Client: What chemical problem does this site on the DUF3467 domain-containing protein from Myxococcota pose?

The target sequence is: MDQQNPPNAPPADITIKAEDEVAKGRFSNLAQVGSSFDSFVLDFAFVQGRAGWLLSRILLSPAHAKRFHAALGETLARHEARFGPIEPPPTIQ

The starting minibinder is: GIRIKANDPELKAALEKAVEELLAEGKYTKKEVALDAIYDAAIELYEKSGKPLELLVTASDDEGTFIAYMTIDGKPYAAEVVVEN

Computed backbone of the complex, before any changes:
Amino acid sequence: MDQQNPPNAPPADITIKAEDEVAKGRFSNLAQVGSSFDSFVLDFAFVQGRAGWLLSRILLSPAHAKRFHAALGETLARHEARFGPIEPPPTIQ
Amino acid sequence: GIRIKANDPELKAALEKAVEELLAEGKYTKKEVALDAIYDAAIELYEKSGKPLELLVTASDDEGTFIAYMTIDGKPYAAEVVVEN
Repeated sequence: MDQQNPPNAPPADITIKAEDEVAKGRFSNLAQVGSSFDSFVLDFAFVQGRAGWLLSRILLSPAHAKRFHAALGETLARHEARFGPIEPPPTIQ
Repeated sequence: GIRIKANDPELKAALEKAVEELLAEGKYTKKEVALDAIYDAAIELYEKSGKPLELLVTASDDEGTFIAYMTIDGKPYAAEVVVEN
């Protein structure tokens, strides 16, 4: 089993554990991002044909959501530096 | 009403059709129509192609604006659906 700490692991006095099914991950081809009263909601799902399965629903505080956005941006930049540019979203007229 | 912009005419037409059909059912709010139309249009385009779909929707509806980004067989699509009073 290929167990490694995730990148940007928490400080040494915190240990993150994952059950095997969570650690394997799931492919998502559909996401919905929204906000409600004091949280952001990230839904990840998989859709095939007319069937869909919600894989996870994660609620983040607004501050944590903002930091998540920055972290994703940094990770995308490193990916592009190694593997070339990812096509940006198209312009809406 | 409901205003639609899209980077592709087929996507725009699918969204317009979905909005018209959902409004005709008469049981949804305009914000529900906007969001459901995005999913209906994505499914219509996806079924025509038979190729893998990726879809991302921003679902913050406080101001009635929904953004959809889609990729079908590597081709990127984008749409904006706005609910106006």

Consultant: The site presents a strand edge whose backbone needs hydrogen-bond partners, along with a positively charged arginine and a proline-rich tail. One small binder must therefore accommodate backbone, charge and nonpolar surface together. Every structure and outcome here is a computed view of the interface, with no laboratory measurement behind it.

Initially, the binder's second strand pairs with target Asn29, Ala31 and Val33. Its second helix faces target Leu30, Gln32, Gly49 and Arg50, while its third and fourth strands meet the tail. Each trial is compared with the reference, the best design so far.

Client: Is p.Glu80Lys expected to keep, gain or lose binding?

Consultant: It is expected to keep it. On the binder's fourth strand, glutamate only grazes target Ile92, whereas lysine rests against it, presumably through its long hydrocarbon stem. The closer contact brings no clear benefit, so the starting design remains the reference.

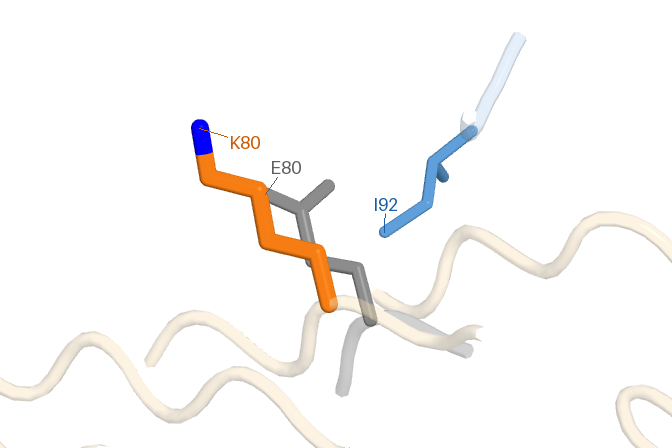
The p.Glu80Lys replacement beside target Ile92, with the old side chain gray, the new one orange and target residues blue. Dashes in these pictures mark polar contacts in a single prediction; the text follows the consensus of the predictions, so the two can differ.

Client: Could p.Glu47Val boost affinity?

Consultant: No, predicted binding falls sharply. Binder Glu47, on the second helix, forms a salt bridge with target Arg50, and the valine variant cannot be placed reliably. Valine branches close to the backbone and suits helices poorly, which may matter more than the lost charge, though the contacts cannot establish that.

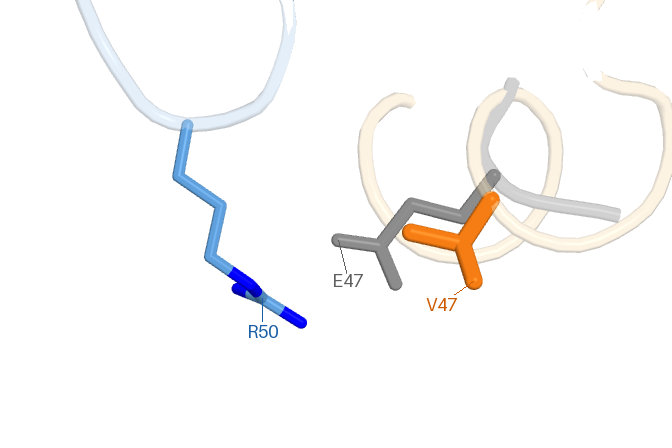
The p.Glu47Val variant overlaid on the earlier pose, near target Arg50.

Client: What happens to binding with p.Tyr46Phe?

Consultant: It is predicted to stay level. This tyrosine on the binder's second helix lies against target Gly49 and hydrogen-bonds to its backbone. Phenylalanine preserves the packing without the bond, suggesting that the hydroxyl is dispensable. The reference keeps tyrosine.

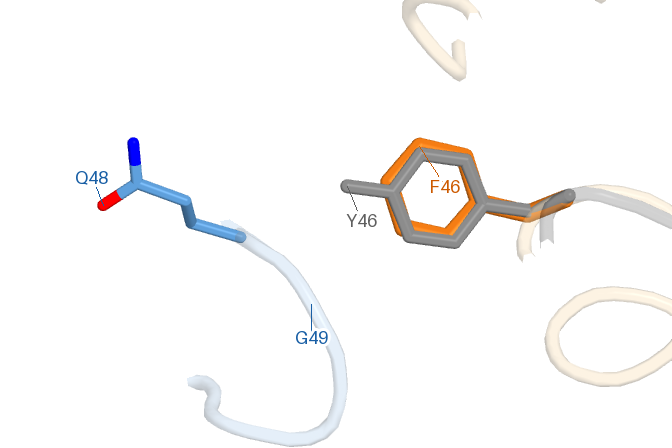
The p.Tyr46Phe replacement beside target Gln48 and Gly49.

Client: Does p.Thr58Ile make the binder stickier?

Consultant: Yes, it is modelled as stickier and becomes the reference. Both side chains, on the second strand, only skim target Val33. Binder Val57 gains packing against target Gln32, while binder Lys5 loses it with target Gln93, and binder Asn7 and Ala78 with target Pro90. Isoleucine may help seat the pairing strand, but its own contacts do not explain the gain.

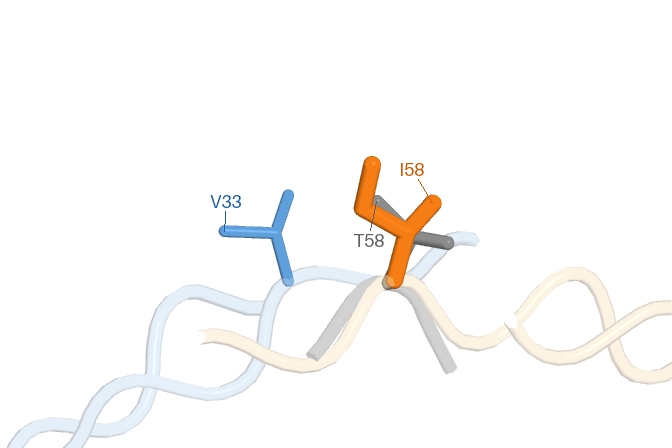
The p.Thr58Ile replacement near target Val33.

Client: Is binding better after p.Leu55Lys + p.Tyr69Arg?

Consultant: No, it is predicted to be far worse. Binder Leu55, on the second strand, makes backbone hydrogen bonds with target Asn29 and Ala31 and touches target Leu30. Binder Tyr69, on the third, covers target Pro89. The variant has no dependable pose. Charges may suit these nonpolar contacts badly, but neither replacement can be blamed individually.

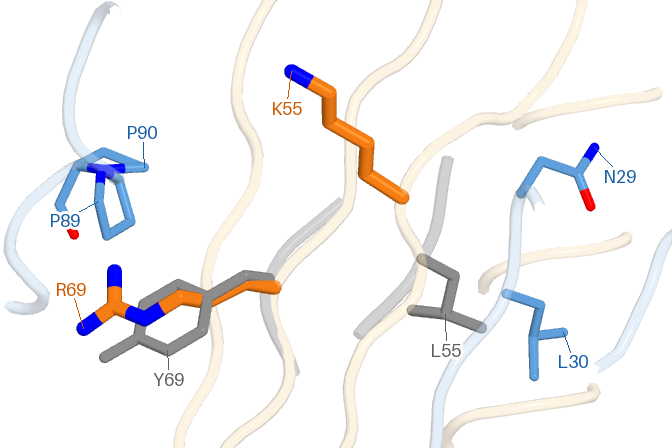
The p.Leu55Lys + p.Tyr69Arg variant overlaid on the earlier pose, with target Asn29, Leu30, Pro89 and Pro90.

Client: True or false: p.Ile43Asp would outperform the reference.

Consultant: False, it is expected to bind less well. Isoleucine on the second helix brushes target Arg50. Aspartate might seem a natural partner for arginine, yet here it finds no stable target contact, and binder Glu47 loses its packing against that arginine. Nearby opposite charges do not guarantee a salt bridge.

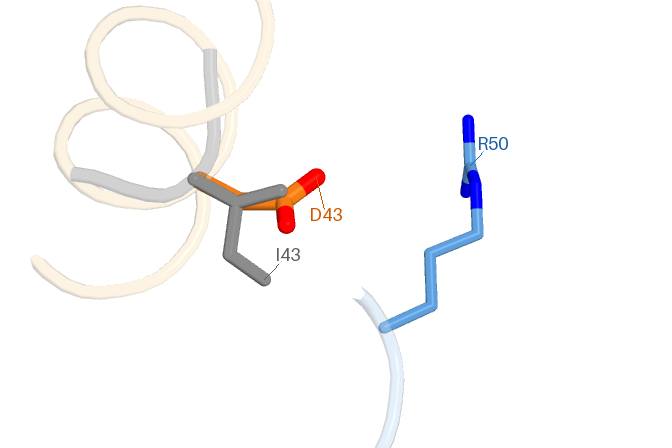
The p.Ile43Asp replacement near target Arg50.

Client: Would p.Leu56Met keep, gain or lose binding?

Consultant: The prediction is that it keeps it. Leucine and methionine both reach from the second strand to pack against target Ala31. Their similar size and nonpolar character probably let them do the same job, and the reference stands.

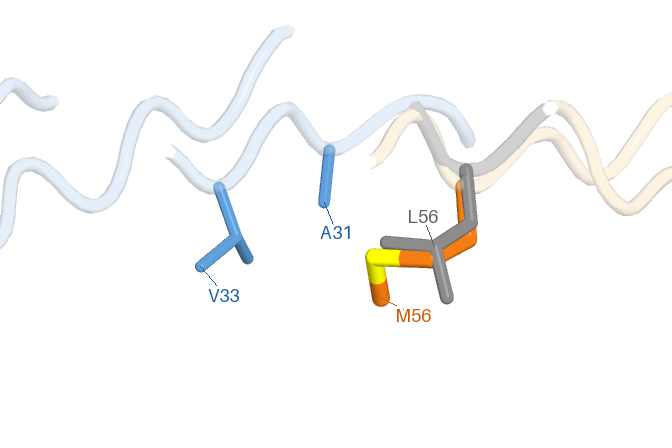
The p.Leu56Met replacement beside target Ala31 and Val33.

Client: Could p.Glu80Trp strengthen binding?

Consultant: No, computed binding stays level. Tryptophan settles against target Ile92, which glutamate scarcely reaches. As with lysine, more contact from this fourth-strand position earns no clear advantage, suggesting that it is peripheral.

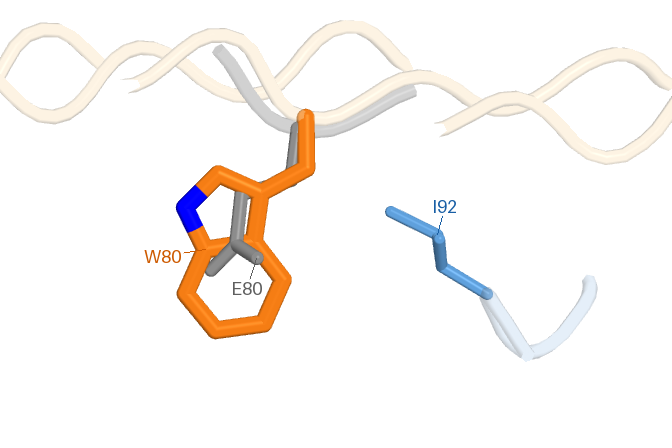
The p.Glu80Trp replacement beside target Ile92.

Client: What happens when the binder carries p.Ala6Val?

Consultant: Binding is expected to hold steady. Alanine on the first strand lightly touches target Ile92, while valine has no consistent target contact. Binder Tyr46 also loses its hydrogen bond to target Gly49, another hint that this bond contributes little.

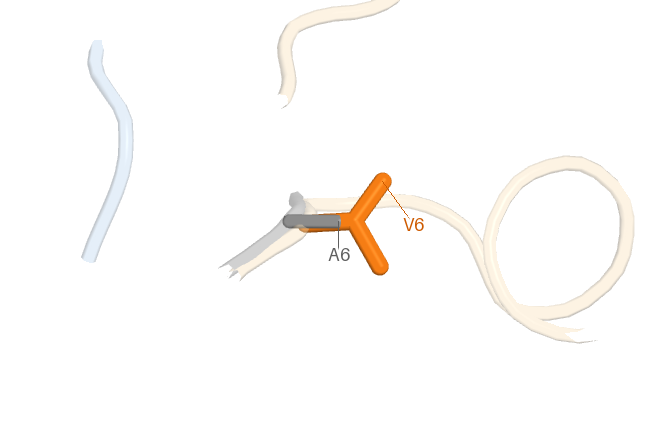
The p.Ala6Val replacement, with no target residue close enough to draw.

Client: Does p.Asn7Leu + p.Leu35Val make it stickier?

Consultant: No, it is modelled as less sticky. Binder loop residue 7 trades glancing contacts with target Pro90 and Thr91 for packing against target Gln93. Binder residue 35, on the second helix, stays at the fringe of target Gln32. Binder Ile67 and Glu80 gain packing against target Ile92, so the contacts do not explain the decline, and either replacement could be responsible.

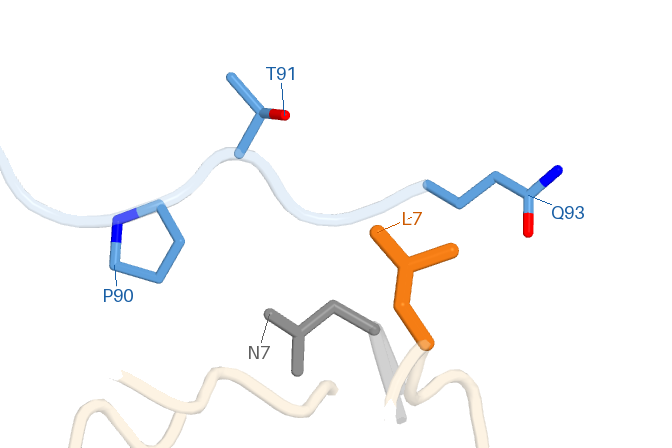
The p.Asn7Leu replacement with target Pro90, Thr91 and Gln93.

Client: Is binding better after p.Leu56Lys, or not?

Consultant: Predicted binding is much worse. Leucine lies against target Ala31, whereas the lysine variant has no trustworthy placement. Since methionine is tolerated, the likely difficulty is putting a charge into a nonpolar spot on the pairing strand.

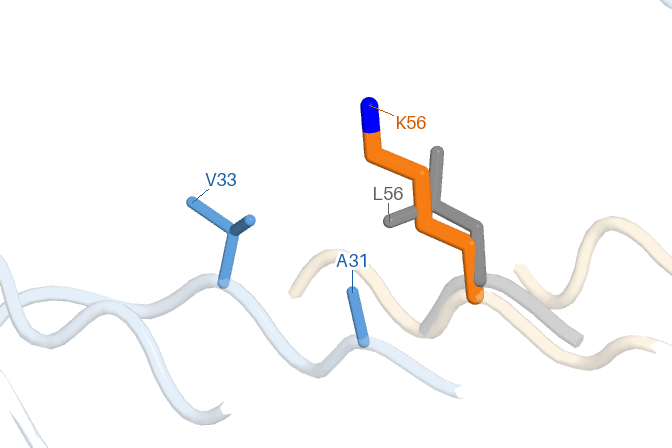
The p.Leu56Lys variant overlaid on the earlier pose, near target Ala31 and Val33.

Client: True or false: p.Leu56Ala + p.Tyr69Glu would beat the reference.

Consultant: False, its computed binding falls far short, with no reliable pose. Alanine removes most of the side chain that meets target Ala31, and glutamate substitutes a charge for the ring against target Pro89. Lost nonpolar packing is a plausible cause, but the two effects cannot be separated.

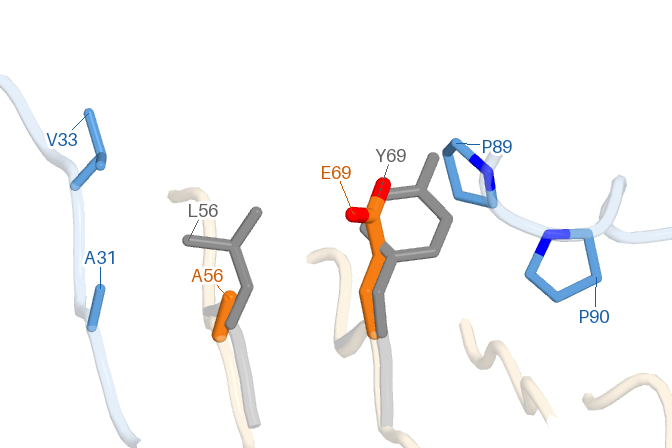
The p.Leu56Ala + p.Tyr69Glu variant overlaid on the earlier pose, with target Ala31, Val33, Pro89 and Pro90.

Client: Should I expect p.Glu47Gln to keep, gain or lose binding?

Consultant: It is predicted to keep it. Glutamine gives up the salt bridge and packing with target Arg50, leaving only faint contact there and with target Gly49. The charge therefore seems optional, which points toward shape or helix preference as valine's problem.

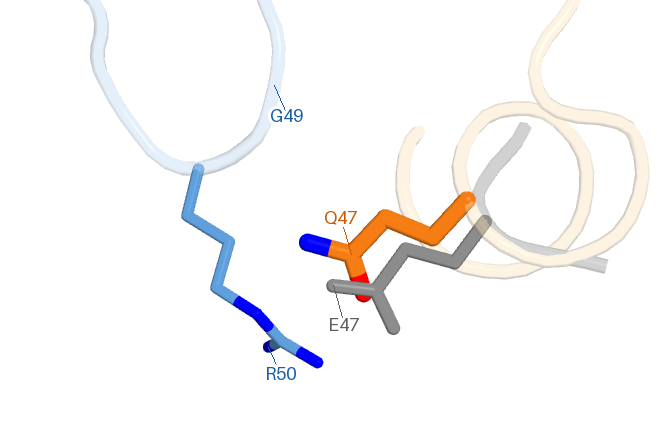
The p.Glu47Gln replacement near target Gly49 and Arg50.

Client: Could p.Ile43Asp + p.Leu55Thr boost affinity?

Consultant: Yes, predicted binding improves greatly, and both replacements enter the reference. Binder Asp43 now forms a salt bridge with target Arg50. Binder Thr55 gives up leucine's backbone bonds and its packing against target Leu30, merely grazing target Asn29.

Binder Leu56 takes over the backbone pairing with target Asn29. Target Ala31 loses its packing with binder Leu56 and its backbone bond with binder Val57. Binder Leu35 replaces Val57 against target Gln32, and binder Asn7 regains target Pro90.

This suggests that the strand pairing slips by one residue, perhaps bringing aspartate within reach of arginine. Aspartate alone is unfavorable and threonine is untested alone, so the credit belongs to the pair.

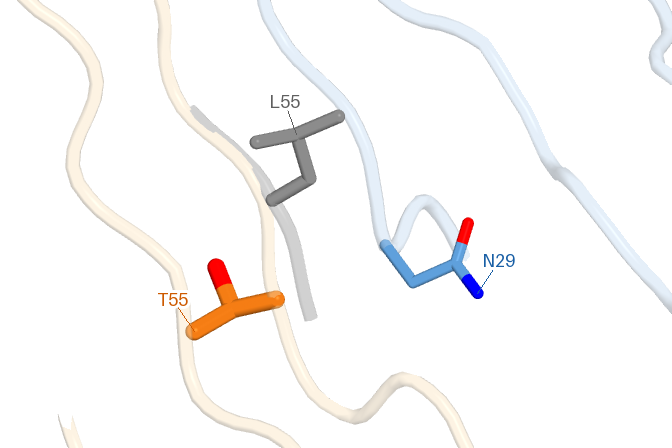
The p.Leu55Thr replacement near target Asn29, with the old binder overlaid on the new pose.

Client: What happens to binding with p.Tyr46Leu + p.Leu53Val?

Consultant: It is expected to deteriorate. Leucine at binder position 46 retains neither the packing nor the hydrogen bond with target Gly49. Binder loop residue 53 leaves target Val47 and only brushes target Asn29, while binder Leu35 loses its packing against target Gln32. The smaller side chains may leave this patch uncovered, though their separate shares are unknown.

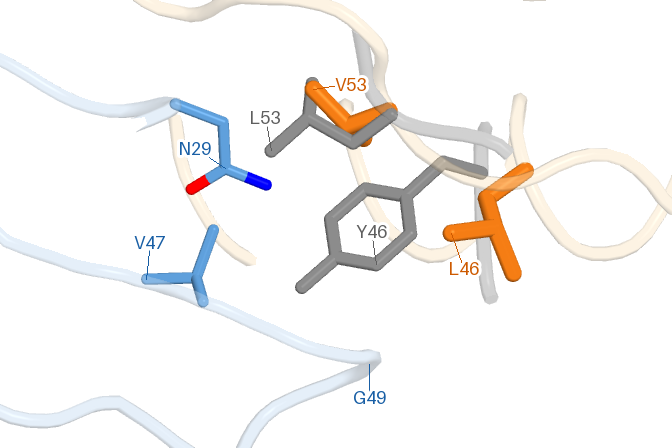
The p.Tyr46Leu + p.Leu53Val replacements with target Asn29, Val47 and Gly49.

Client: Does p.Lys5Arg make the binder stickier?

Consultant: No, it is modelled as about equally sticky. Lysine on the first strand hardly reaches target Ile92 and Gln93, whereas arginine packs against that isoleucine and hydrogen-bonds to its backbone. Meanwhile, binder Glu47 loses its salt bridge with target Arg50. The reference keeps lysine.

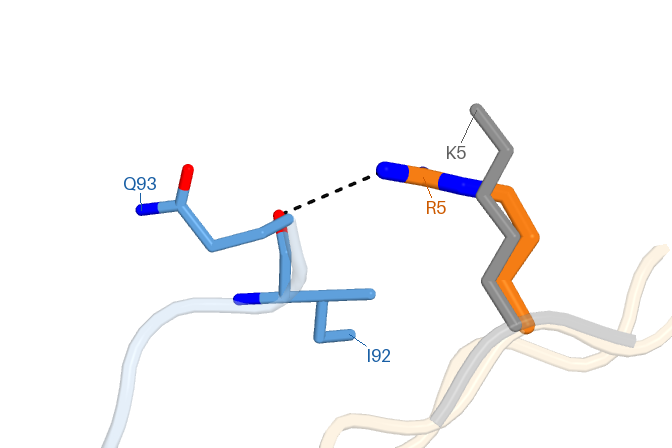
The p.Lys5Arg replacement beside target Ile92 and Gln93.

Client: Is binding better after p.Glu47Trp?

Consultant: Predicted binding is essentially unchanged. Tryptophan exchanges the salt bridge for packing against target Gly49 and Arg50. Binder Lys48 comes near that like-charged arginine, and binder Leu35 loses its packing against target Gln32. The broad ring may offset these costs, but it is not carried forward.

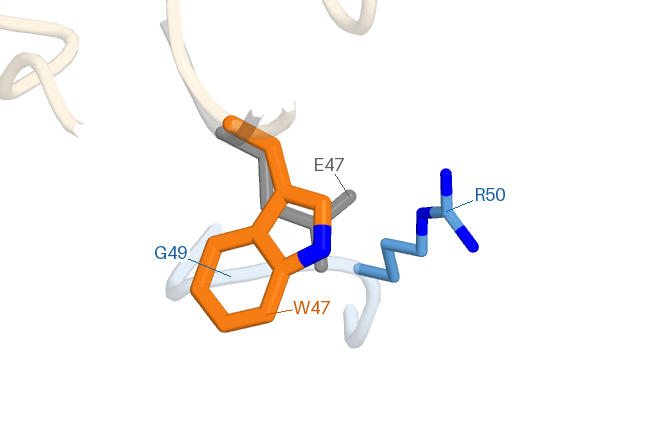
The p.Glu47Trp replacement beside target Gly49 and Arg50.

Client: True or false: p.Leu35Asn would outperform the reference.

Consultant: True, it is expected to bind better and becomes the reference. Leucine on the second helix simply rests against target Gln32, whereas asparagine hydrogen-bonds to it. An amide can both donate and accept hydrogen bonds, which probably makes it a better neighbor for glutamine's polar tip.

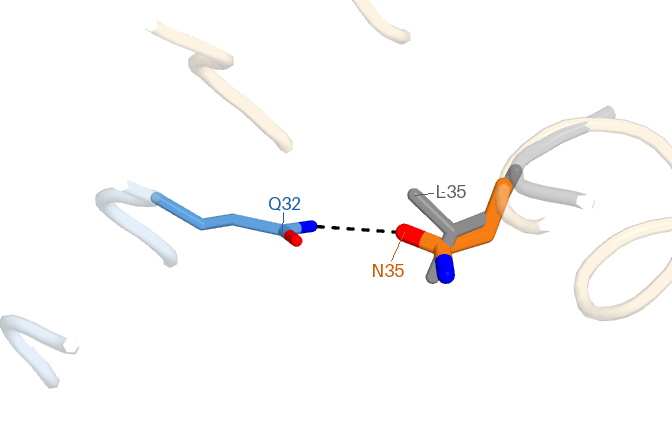
The p.Leu35Asn replacement beside target Gln32.

Client: On this reference, would p.Lys5Arg keep, gain or lose binding?

Consultant: It is again predicted to keep it. Arginine turns lysine's marginal contact with target Ile92 into packing and a hydrogen bond to the backbone. Extra contact near the target's chain end appears to add little, so lysine stays.

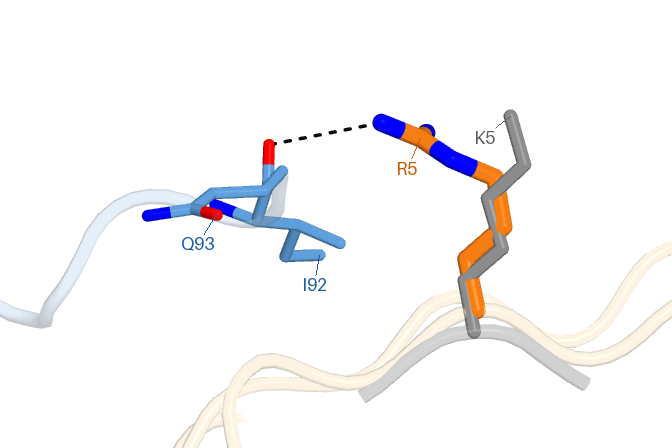
The p.Lys5Arg replacement beside target Ile92.

Client: Which design comes out best overall?

Consultant: The one carrying p.Leu35Asn + p.Ile43Asp + p.Leu55Thr + p.Thr58Ile. Its predicted binding is far better than the starting design's, and its interface is modelled with confidence.

Its sequence is: GIRIKANDPELKAALEKAVEELLAEGKYTKKEVANDAIYDAADELYEKSGKPLETLVIASDDEGTFIAYMTIDGKPYAAEVVVEN

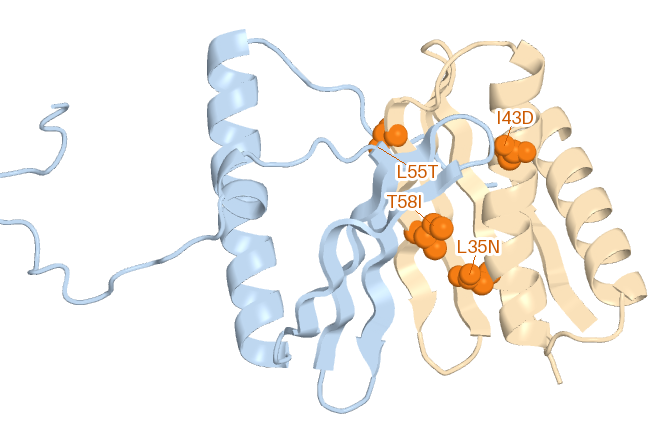
The whole final complex, with the target pale blue, the binder pale orange and side chains that differ from the start as orange spheres.

Client: What does this target want from a binder?

Consultant: The predictions favor a strand paired along the target's edge, with backbone bonds from binder Leu56 to target Asn29 and Ala31, binder Ile58 to target Ala31 and Val33, and binder Ser60 to target Val33 and Ser35. Sizeable nonpolar side chains suit binder positions 56 and 58.

On the binder's helix, they favor an amide at 35 for target Gln32 and aspartate at 43 for target Arg50, the latter together with threonine at strand position 55. An aromatic ring at binder position 46 appears to suit target Gly49, while binder position 47 accepts glutamate, glutamine or tryptophan. Binder Tyr39 meets target Leu30 and Gln32, and binder Tyr69, Pro76 and Ala78 offer nonpolar surface to the tail, though no trial isolates these four.

The predictions disfavor valine at binder position 47, lysine at 56 and aspartate at 43 on its own. They also disfavor the paired replacements that put a charge at 69, shrink 46 and 53, or combine leucine at 7 with valine at 35. Added contacts with target Ile92 bring little, so the favored design rests on strand pairing supported by well-placed polar partners on the helix.